Client: Which surface of the target does the binder cover? The target is an archaeal DUF5655 domain-containing protein, possibly just one domain of it, and the binder is a nanobody.

Target: MSKSLNDIYDKLINALYLKYKHIIKRVTSQYRGNRIIKVRIIFLDNSFLDIFWSSSGKYSLHWERRHIDNTLYRYDNAPHWKDIPTFPKHFHNGSEDNVTISNLPDNPFEAIMQFLDFIAHMLMKK

Starting nanobody: QVQLVESGGGLVQAGGSLRLSCAVSGRTFRVQIVGWFRQAPGKEREFVAGIYKVRNATYVADSAKGRFTISRDNAKNSVYLQMDSLKPEDTALYYCAASEAYIVFDIGDEDEYDYWGQGTQVTVSS

The two are predicted to dock like this:
Amino acid sequence: MSKSLNDIYDKLINALYLKYKHIIKRVTSQYRGNRIIKVRIIFLDNSFLDIFWSSSGKYSLHWERRHIDNTLYRYDNAPHWKDIPTFPKHFHNGSEDNVTISNLPDNPFEAIMQFLDFIAHMLMKK
Amino acid sequence: QVQLVESGGGLVQAGGSLRLSCAVSGRTFRVQIVGWFRQAPGKEREFVAGIYKVRNATYVADSAKGRFTISRDNAKNSVYLQMDSLKPEDTALYYCAASEAYIVFDIGDEDEYDYWGQGTQVTVSS
């Protein structure tokens, strides 16, 4: 079994505090019992990142911006896009219908940090 | 649910010390931030000190720096406010507050806190 969000969340929260606190408005979690099933990061511009990563290796890293500029960015591995060379991994780049390859690493912590770097860069643009 | 009960208030002479305790009960694993606020008669409630579970990072309001120290005892599910060199202007009703958020923009913003105690009175005589 691969690592889940629940296995890495302490490391994730620590990294958020040390590296990304300057762009973060609020970090919360959704629980099922004592297990963390989702982490939500609300950024200063009121966009948010929802993080799911199961022990079976299924994941979704969804950056929601539709209420701001009608865009979204999501990395996930749901097996719906068979023609993408990185299947089942794919990236929704700006909209649901604009699906491209995913170059995220398979390690959950590394993947989440890579997407956060992307988000931080994008938040600096006008 | 999370419940907070403050204790340790009382009457003390200027220059003296008090230690306030905030006992946390219920779903304690959800509590990620604890803050102390105070309200003097006729004034708005103001932030005194706060502590994040992440890295045990602490923050103290300018009016209390060097005199007040916040700490946490995880085994007892308690947070303490050590108040030294007390002044008459420290006279107030002191509230403990807690947040389920892992990280917030401004730990001194009372709107970031989900749960509140009923308060404990601190009176500093001249």

Consultant: It covers a helix bearing Ile13, Asn14, Tyr17 and Leu18, and a neighbouring strand that includes Lys25, Arg26 and Val27. The nanobody's CDR2 lies on the helix, CDR3 pairs with the strand, and CDR1 reaches Tyr31 and Asn34. Numbering is sequential along each chain, without an antibody scheme. All structures and binding effects here are computed, not measured.

Client: Each design is compared with the best so far, the reference. What does N56D in CDR2 do?

Consultant: The model makes it far less likely to bind. The binder's Asn56 has no steady target contact, yet with aspartate there is no reliable pose. Contacts don't explain this; the added charge may disturb the loop.

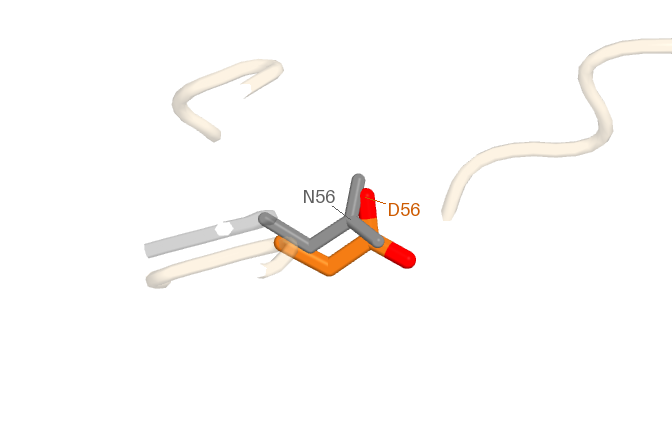
N56D, with no target residue close enough to draw; close-ups show old side chains in gray, new ones in orange and target residues in blue. Dashes in these pictures mark polar contacts in a single prediction; only those that persist from model to model count as bonds in the text.

Client: And V54T in CDR2 with V104D in CDR3?

Consultant: Predicted binding becomes far less likely, with no dependable pose. In the reference, Val54 rests on the target's Ile13 and Tyr17, while Val104 grazes Lys21, Lys25 and Arg26. Both swaps make a greasy side chain polar, and either could be responsible.

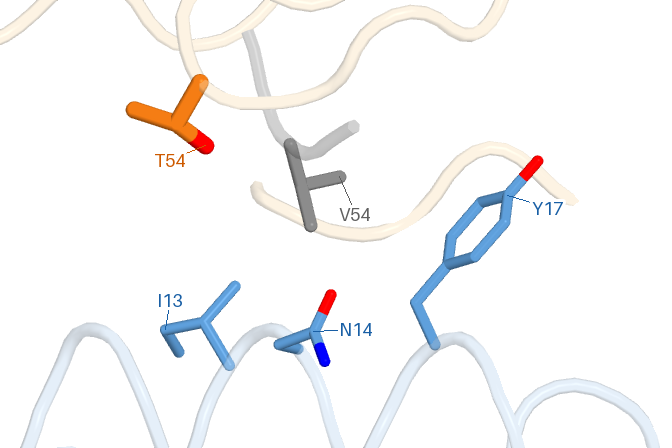
V54T laid onto the reference pose, beside target Ile13, Asn14 and Tyr17.

Client: What about Y52W in CDR2?

Consultant: This design is much less likely to bind, by the model. The binder's Tyr52 lies against the target's Tyr17, whereas tryptophan yields no convincing placement. Its larger ring may not fit there.

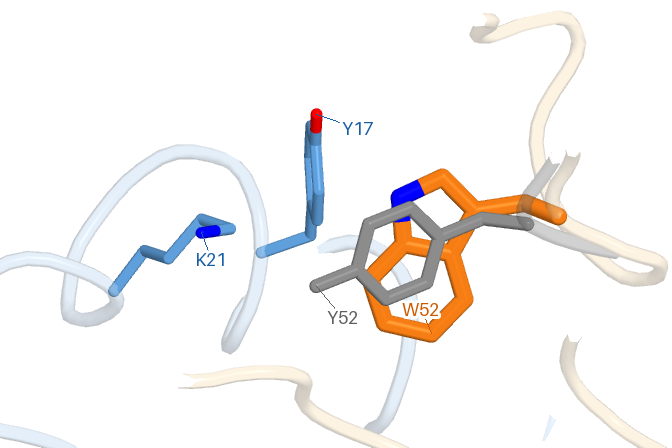
Y52W laid onto the reference pose, near target Tyr17 and Lys21.

Client: How do E100L and Y102H in CDR3 fare together?

Consultant: The pair is more likely to bind, by the model, and becomes the reference. Position 100 makes no steady contact either way. Like tyrosine, His102 packs against the target's Tyr9, Ile13, Val27 and Thr28 and pairs with Val27's backbone, but its side chain hydrogen-bonds to Tyr9 and Ser29 instead of Tyr31. The smaller ring may suit those polar partners, though neither swap can take sole credit.

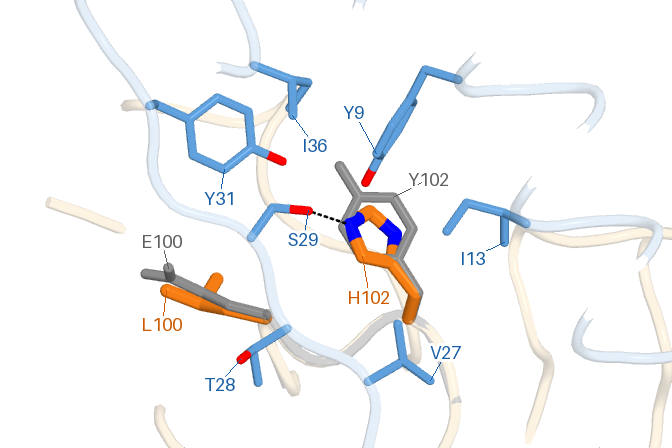
Y102H and E100L, with target Tyr9, Ile13, Val27, Thr28, Ser29 and Tyr31.

Client: What happens with I103T in CDR3?

Consultant: Binding is predicted to be far less likely. The binder's Ile103 nestles among the target's Leu16, Tyr17, Lys21 and Val27 and bonds to Val27's backbone. With threonine the pose changes, and the residue hydrogen-bonds to the target's Ser60, Arg74 and Asp76. A small polar side chain probably anchors poorly in the original, largely nonpolar pocket.

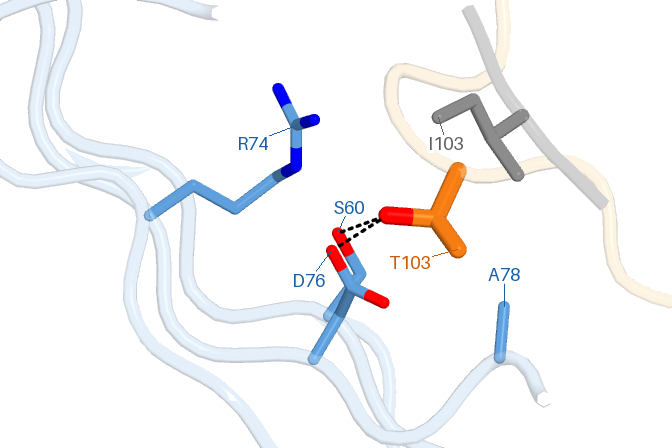
I103T with the old binder laid onto the new pose, near target Ser60, Arg74 and Asp76.

Client: And I103M?

Consultant: The model rates it less likely to bind. Methionine keeps isoleucine's contacts and also reaches the target's Ile24, so lost contacts aren't the explanation. The stiffer, branched isoleucine may fit more snugly.

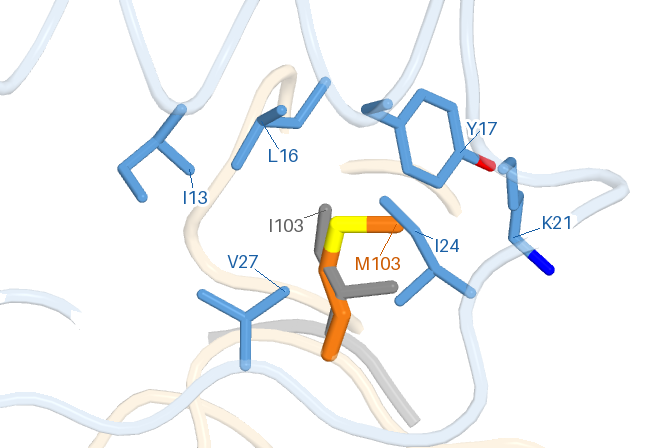
I103M among target Leu16, Tyr17, Lys21, Ile24 and Val27.

Client: What does F105E in CDR3 do?

Consultant: It makes the design more likely to bind in the model, so it joins the reference. Glutamate keeps phenylalanine's backbone bond to the target's Lys25 and its packing against Lys25 and Leu44. An acid may suit the nearby lysine, although no salt bridge appears. Elsewhere, the binder's Arg30 gains a hydrogen bond to the backbone of the target's Gly33.

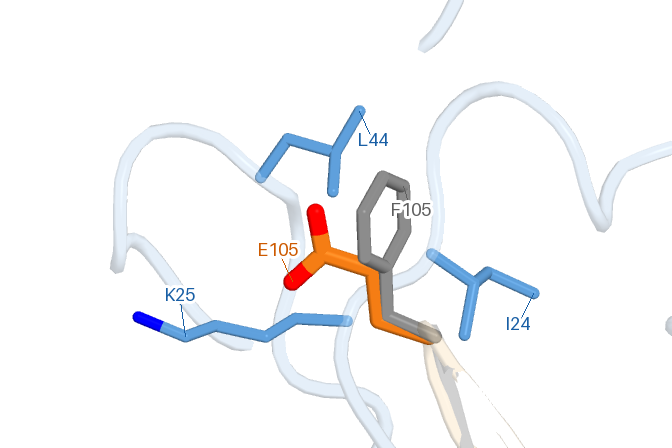
F105E beside target Ile24, Lys25 and Leu44.

Client: How about F29A in CDR1?

Consultant: The predicted chance of binding is about the same, and the reference stays. The binder's Phe29 touches the target's Asn34, while alanine makes no lasting contact. That touch seems to contribute little.

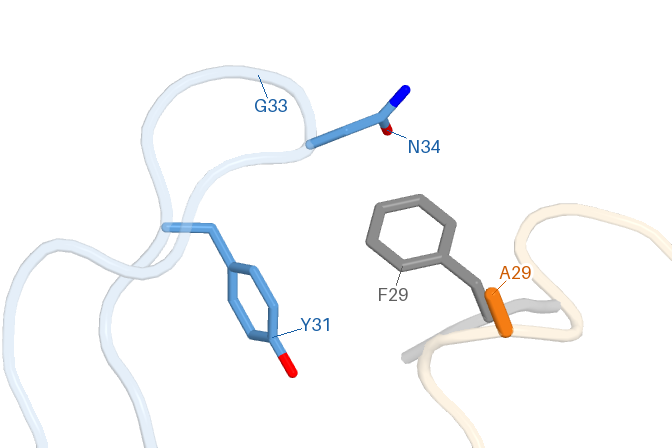
F29A near target Tyr31, Gly33 and Asn34.

Client: And R55L in CDR2?

Consultant: By the model, this design is far more likely to bind, and it is the new reference. Leucine gives up arginine's hydrogen bond to the target's Asn14 but still covers Asn14, Tyr17 and Leu18. That mostly nonpolar helix face probably prefers a hydrophobic partner to a long, charged one. The binder's His102 also gains packing against the target's Ser29.

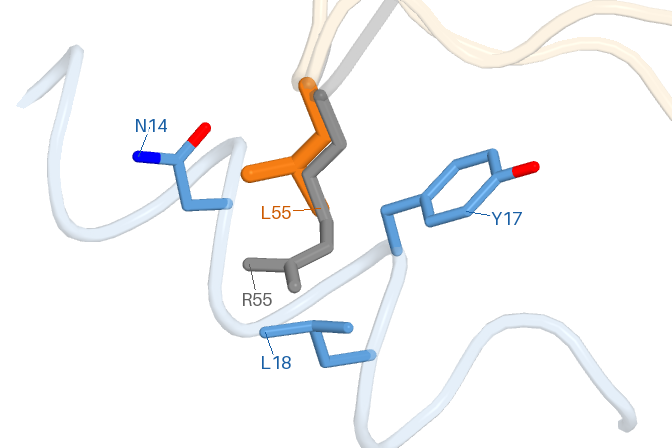
R55L against target Asn14, Tyr17 and Leu18.

Client: What comes of D114Y in CDR3?

Consultant: It is less likely to bind, the model says. The binder's Asp114 forms a salt bridge with the target's Arg26, and tyrosine finds no steady partner. Losing the charge pair probably outweighs new contacts from the binder's Phe29 and His102 to the target's Tyr31 and Tyr9, respectively.

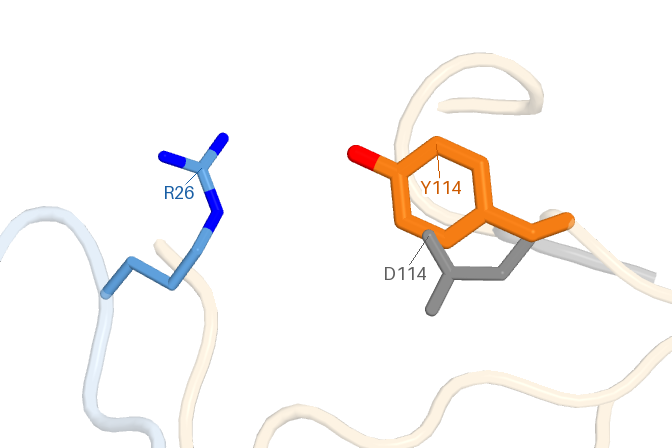
D114Y near target Arg26.

Client: What if H102Y and E105F restore those two starting residues?

Consultant: The model finds binding far less likely. The binder's Tyr102 hydrogen-bonds to the target's Tyr31 in place of Ser29 and loses Thr28, though it touches Tyr9. Phe105 keeps its backbone bond and its contact with the target's Leu44, but stops packing against Lys25. Since Leu100 remains, this supports histidine and glutamate as a pair without separating their shares.

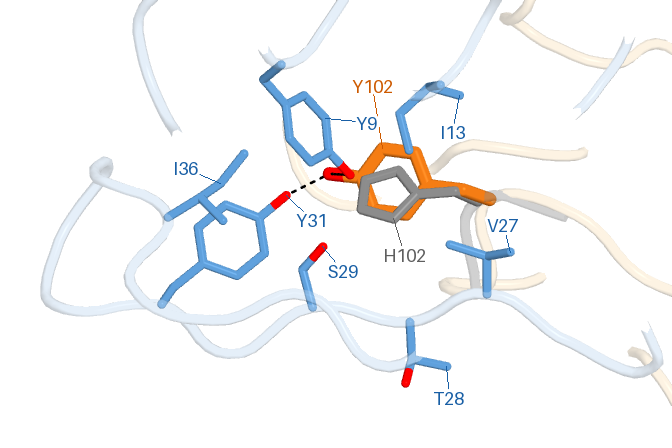
H102Y with target Tyr9, Ile13, Val27, Thr28, Ser29 and Tyr31.

Client: How does F29W do?

Consultant: It is about as likely to bind as the reference, by the model, and isn't kept. Tryptophan meets the target's Asn34 as phenylalanine does. The binder's Arg30 loses its bond to the target's Gly33, apparently at little cost.

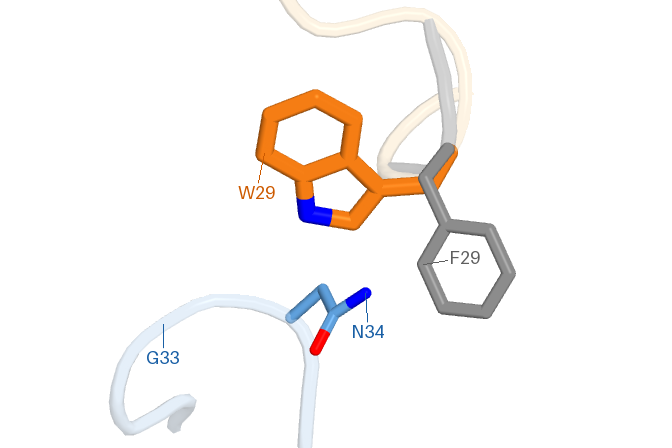
F29W beside target Gly33 and Asn34.

Client: And L55S with S99M in CDR3?

Consultant: Together they are far less likely to bind in the model. The binder's Ser55 touches only the target's Tyr17, giving up Asn14 and Leu18. Ser99 just brushes the target's Arg26, and methionine has no stable contact. The binder's His102 also trades packing on the target's Ser29 for contacts with Tyr9. Reduced helix coverage is a plausible cause, but Met99 may contribute.

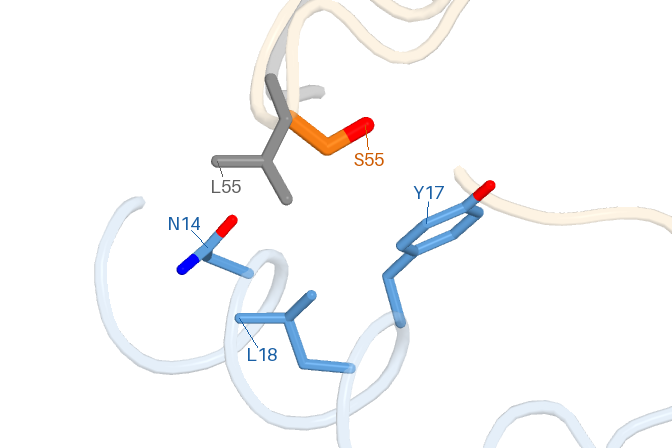
L55S near target Asn14, Tyr17 and Leu18.

Client: What about F29M?

Consultant: The model sees no real change in the likelihood of binding, so phenylalanine stays. Methionine only skims the target's Asn34, which again suggests that this contact matters little.

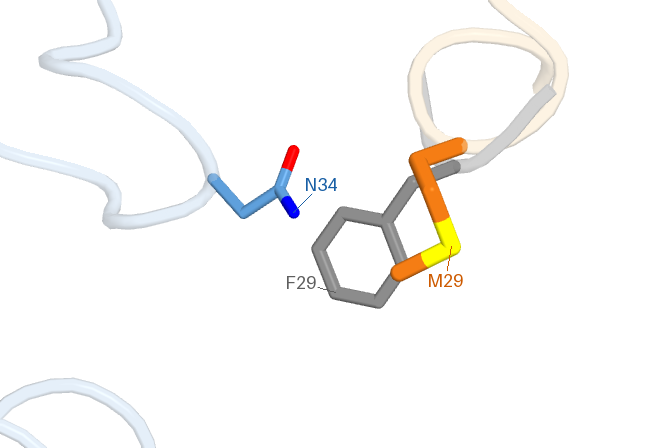
F29M near target Asn34.

Client: How does L55I go with I103Y?

Consultant: That combination is predicted to be less likely to bind. On the target, Ile55 keeps Tyr17 but exchanges Asn14 and Leu18 for Ile13, while Tyr103 loses Leu16 and gains Ile24. The binder's Tyr52 and Val54 both leave Tyr17, and Val104 loses a backbone hydrogen bond to Lys21, though new contacts form with Tyr9 and Tyr31. The changed shapes seem to shift the fit, but neither swap can be singled out.

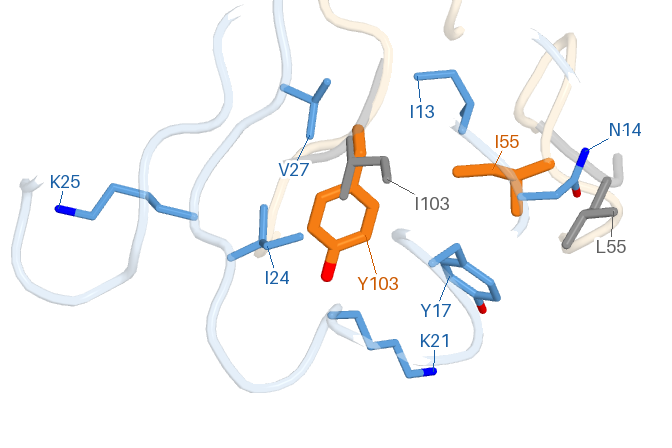
I103Y and L55I with target Ile13, Asn14, Tyr17, Lys21, Ile24 and Val27.

Client: And F29L with I103T?

Consultant: The modelled chance of binding drops sharply. The binder's Leu29 loses the target's Asn34. Thr103 keeps Lys21 and Val27, including the backbone bond, but no longer reaches Leu16 or Tyr17. Threonine is the likelier cause, since it also fares badly alone and other swaps at 29 matter little.

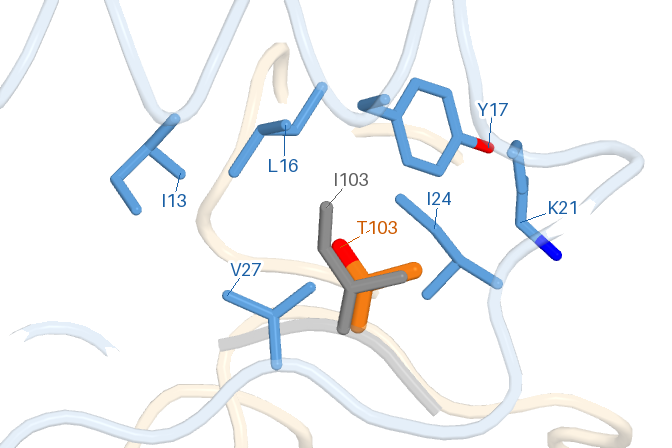
I103T with target Leu16, Tyr17, Lys21 and Val27.

Client: What does V104E do?

Consultant: The design is far less likely to bind, by the model, and has no trustworthy pose. The binder's Val104 bonds through its backbone to the target's Lys21, which glutamate could also do, so contacts leave this unexplained. Valine's preference for strand geometry may matter. Nearby positive charges are evidently no guarantee that an acid will suit.

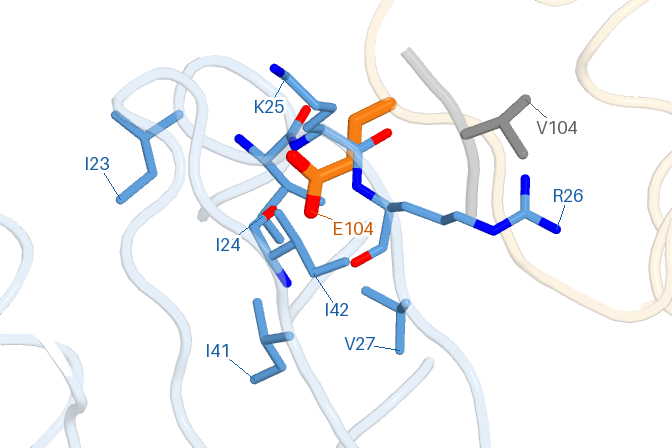
V104E laid onto the reference pose, near target Ile24, Lys25, Arg26 and Val27.

Client: Which design is best overall?

Consultant: The one carrying R55L, E100L, Y102H and F105E. By the model it is far more likely to bind than the starting nanobody, and its interface is confidently predicted.

Final nanobody: QVQLVESGGGLVQAGGSLRLSCAVSGRTFRVQIVGWFRQAPGKEREFVAGIYKVLNATYVADSAKGRFTISRDNAKNSVYLQMDSLKPEDTALYYCAASLAHIVEDIGDEDEYDYWGQGTQVTVSS

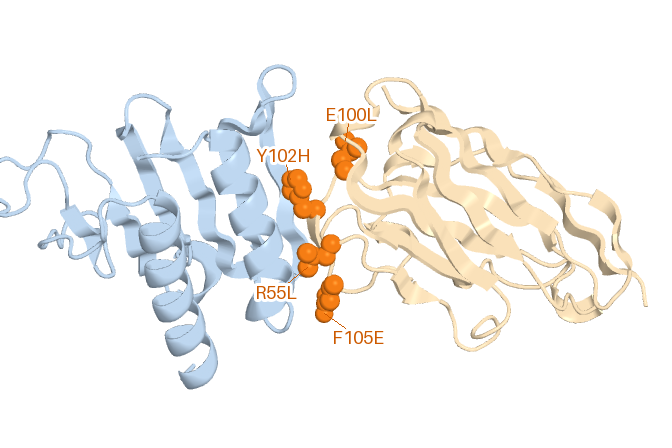
The whole final complex, with the target pale blue, the binder pale orange and side chains that differ from the start as orange spheres.

Client: So what does this target want from a binder?

Consultant: The predictions favor nonpolar coverage of its helix and backbone pairing along its strand. In CDR2, that means Leu55 over the target's Asn14, Tyr17 and Leu18, with Tyr52 and Val54 also against Tyr17 and Tyr59 hydrogen-bonding to it.

In CDR3, they favor branched, hydrophobic Ile103 between helix and strand, with Val104 beside it. His102, introduced alongside Leu100, offers a compact polar ring to the target's Ser29. Acidic residues suit the basic strand at particular places: Glu105 by the target's Lys25, and Glu112 and Asp114 in salt bridges with Arg26. The binder's position 29 tolerates varied sizes.

The predictions argue against tryptophan at binder position 52, aspartate at 56, threonine or methionine at 103, glutamate at 104, and tyrosine in place of the acid at 114. Small polar residues at 54 and 55 also look risky, though that evidence comes only from paired swaps.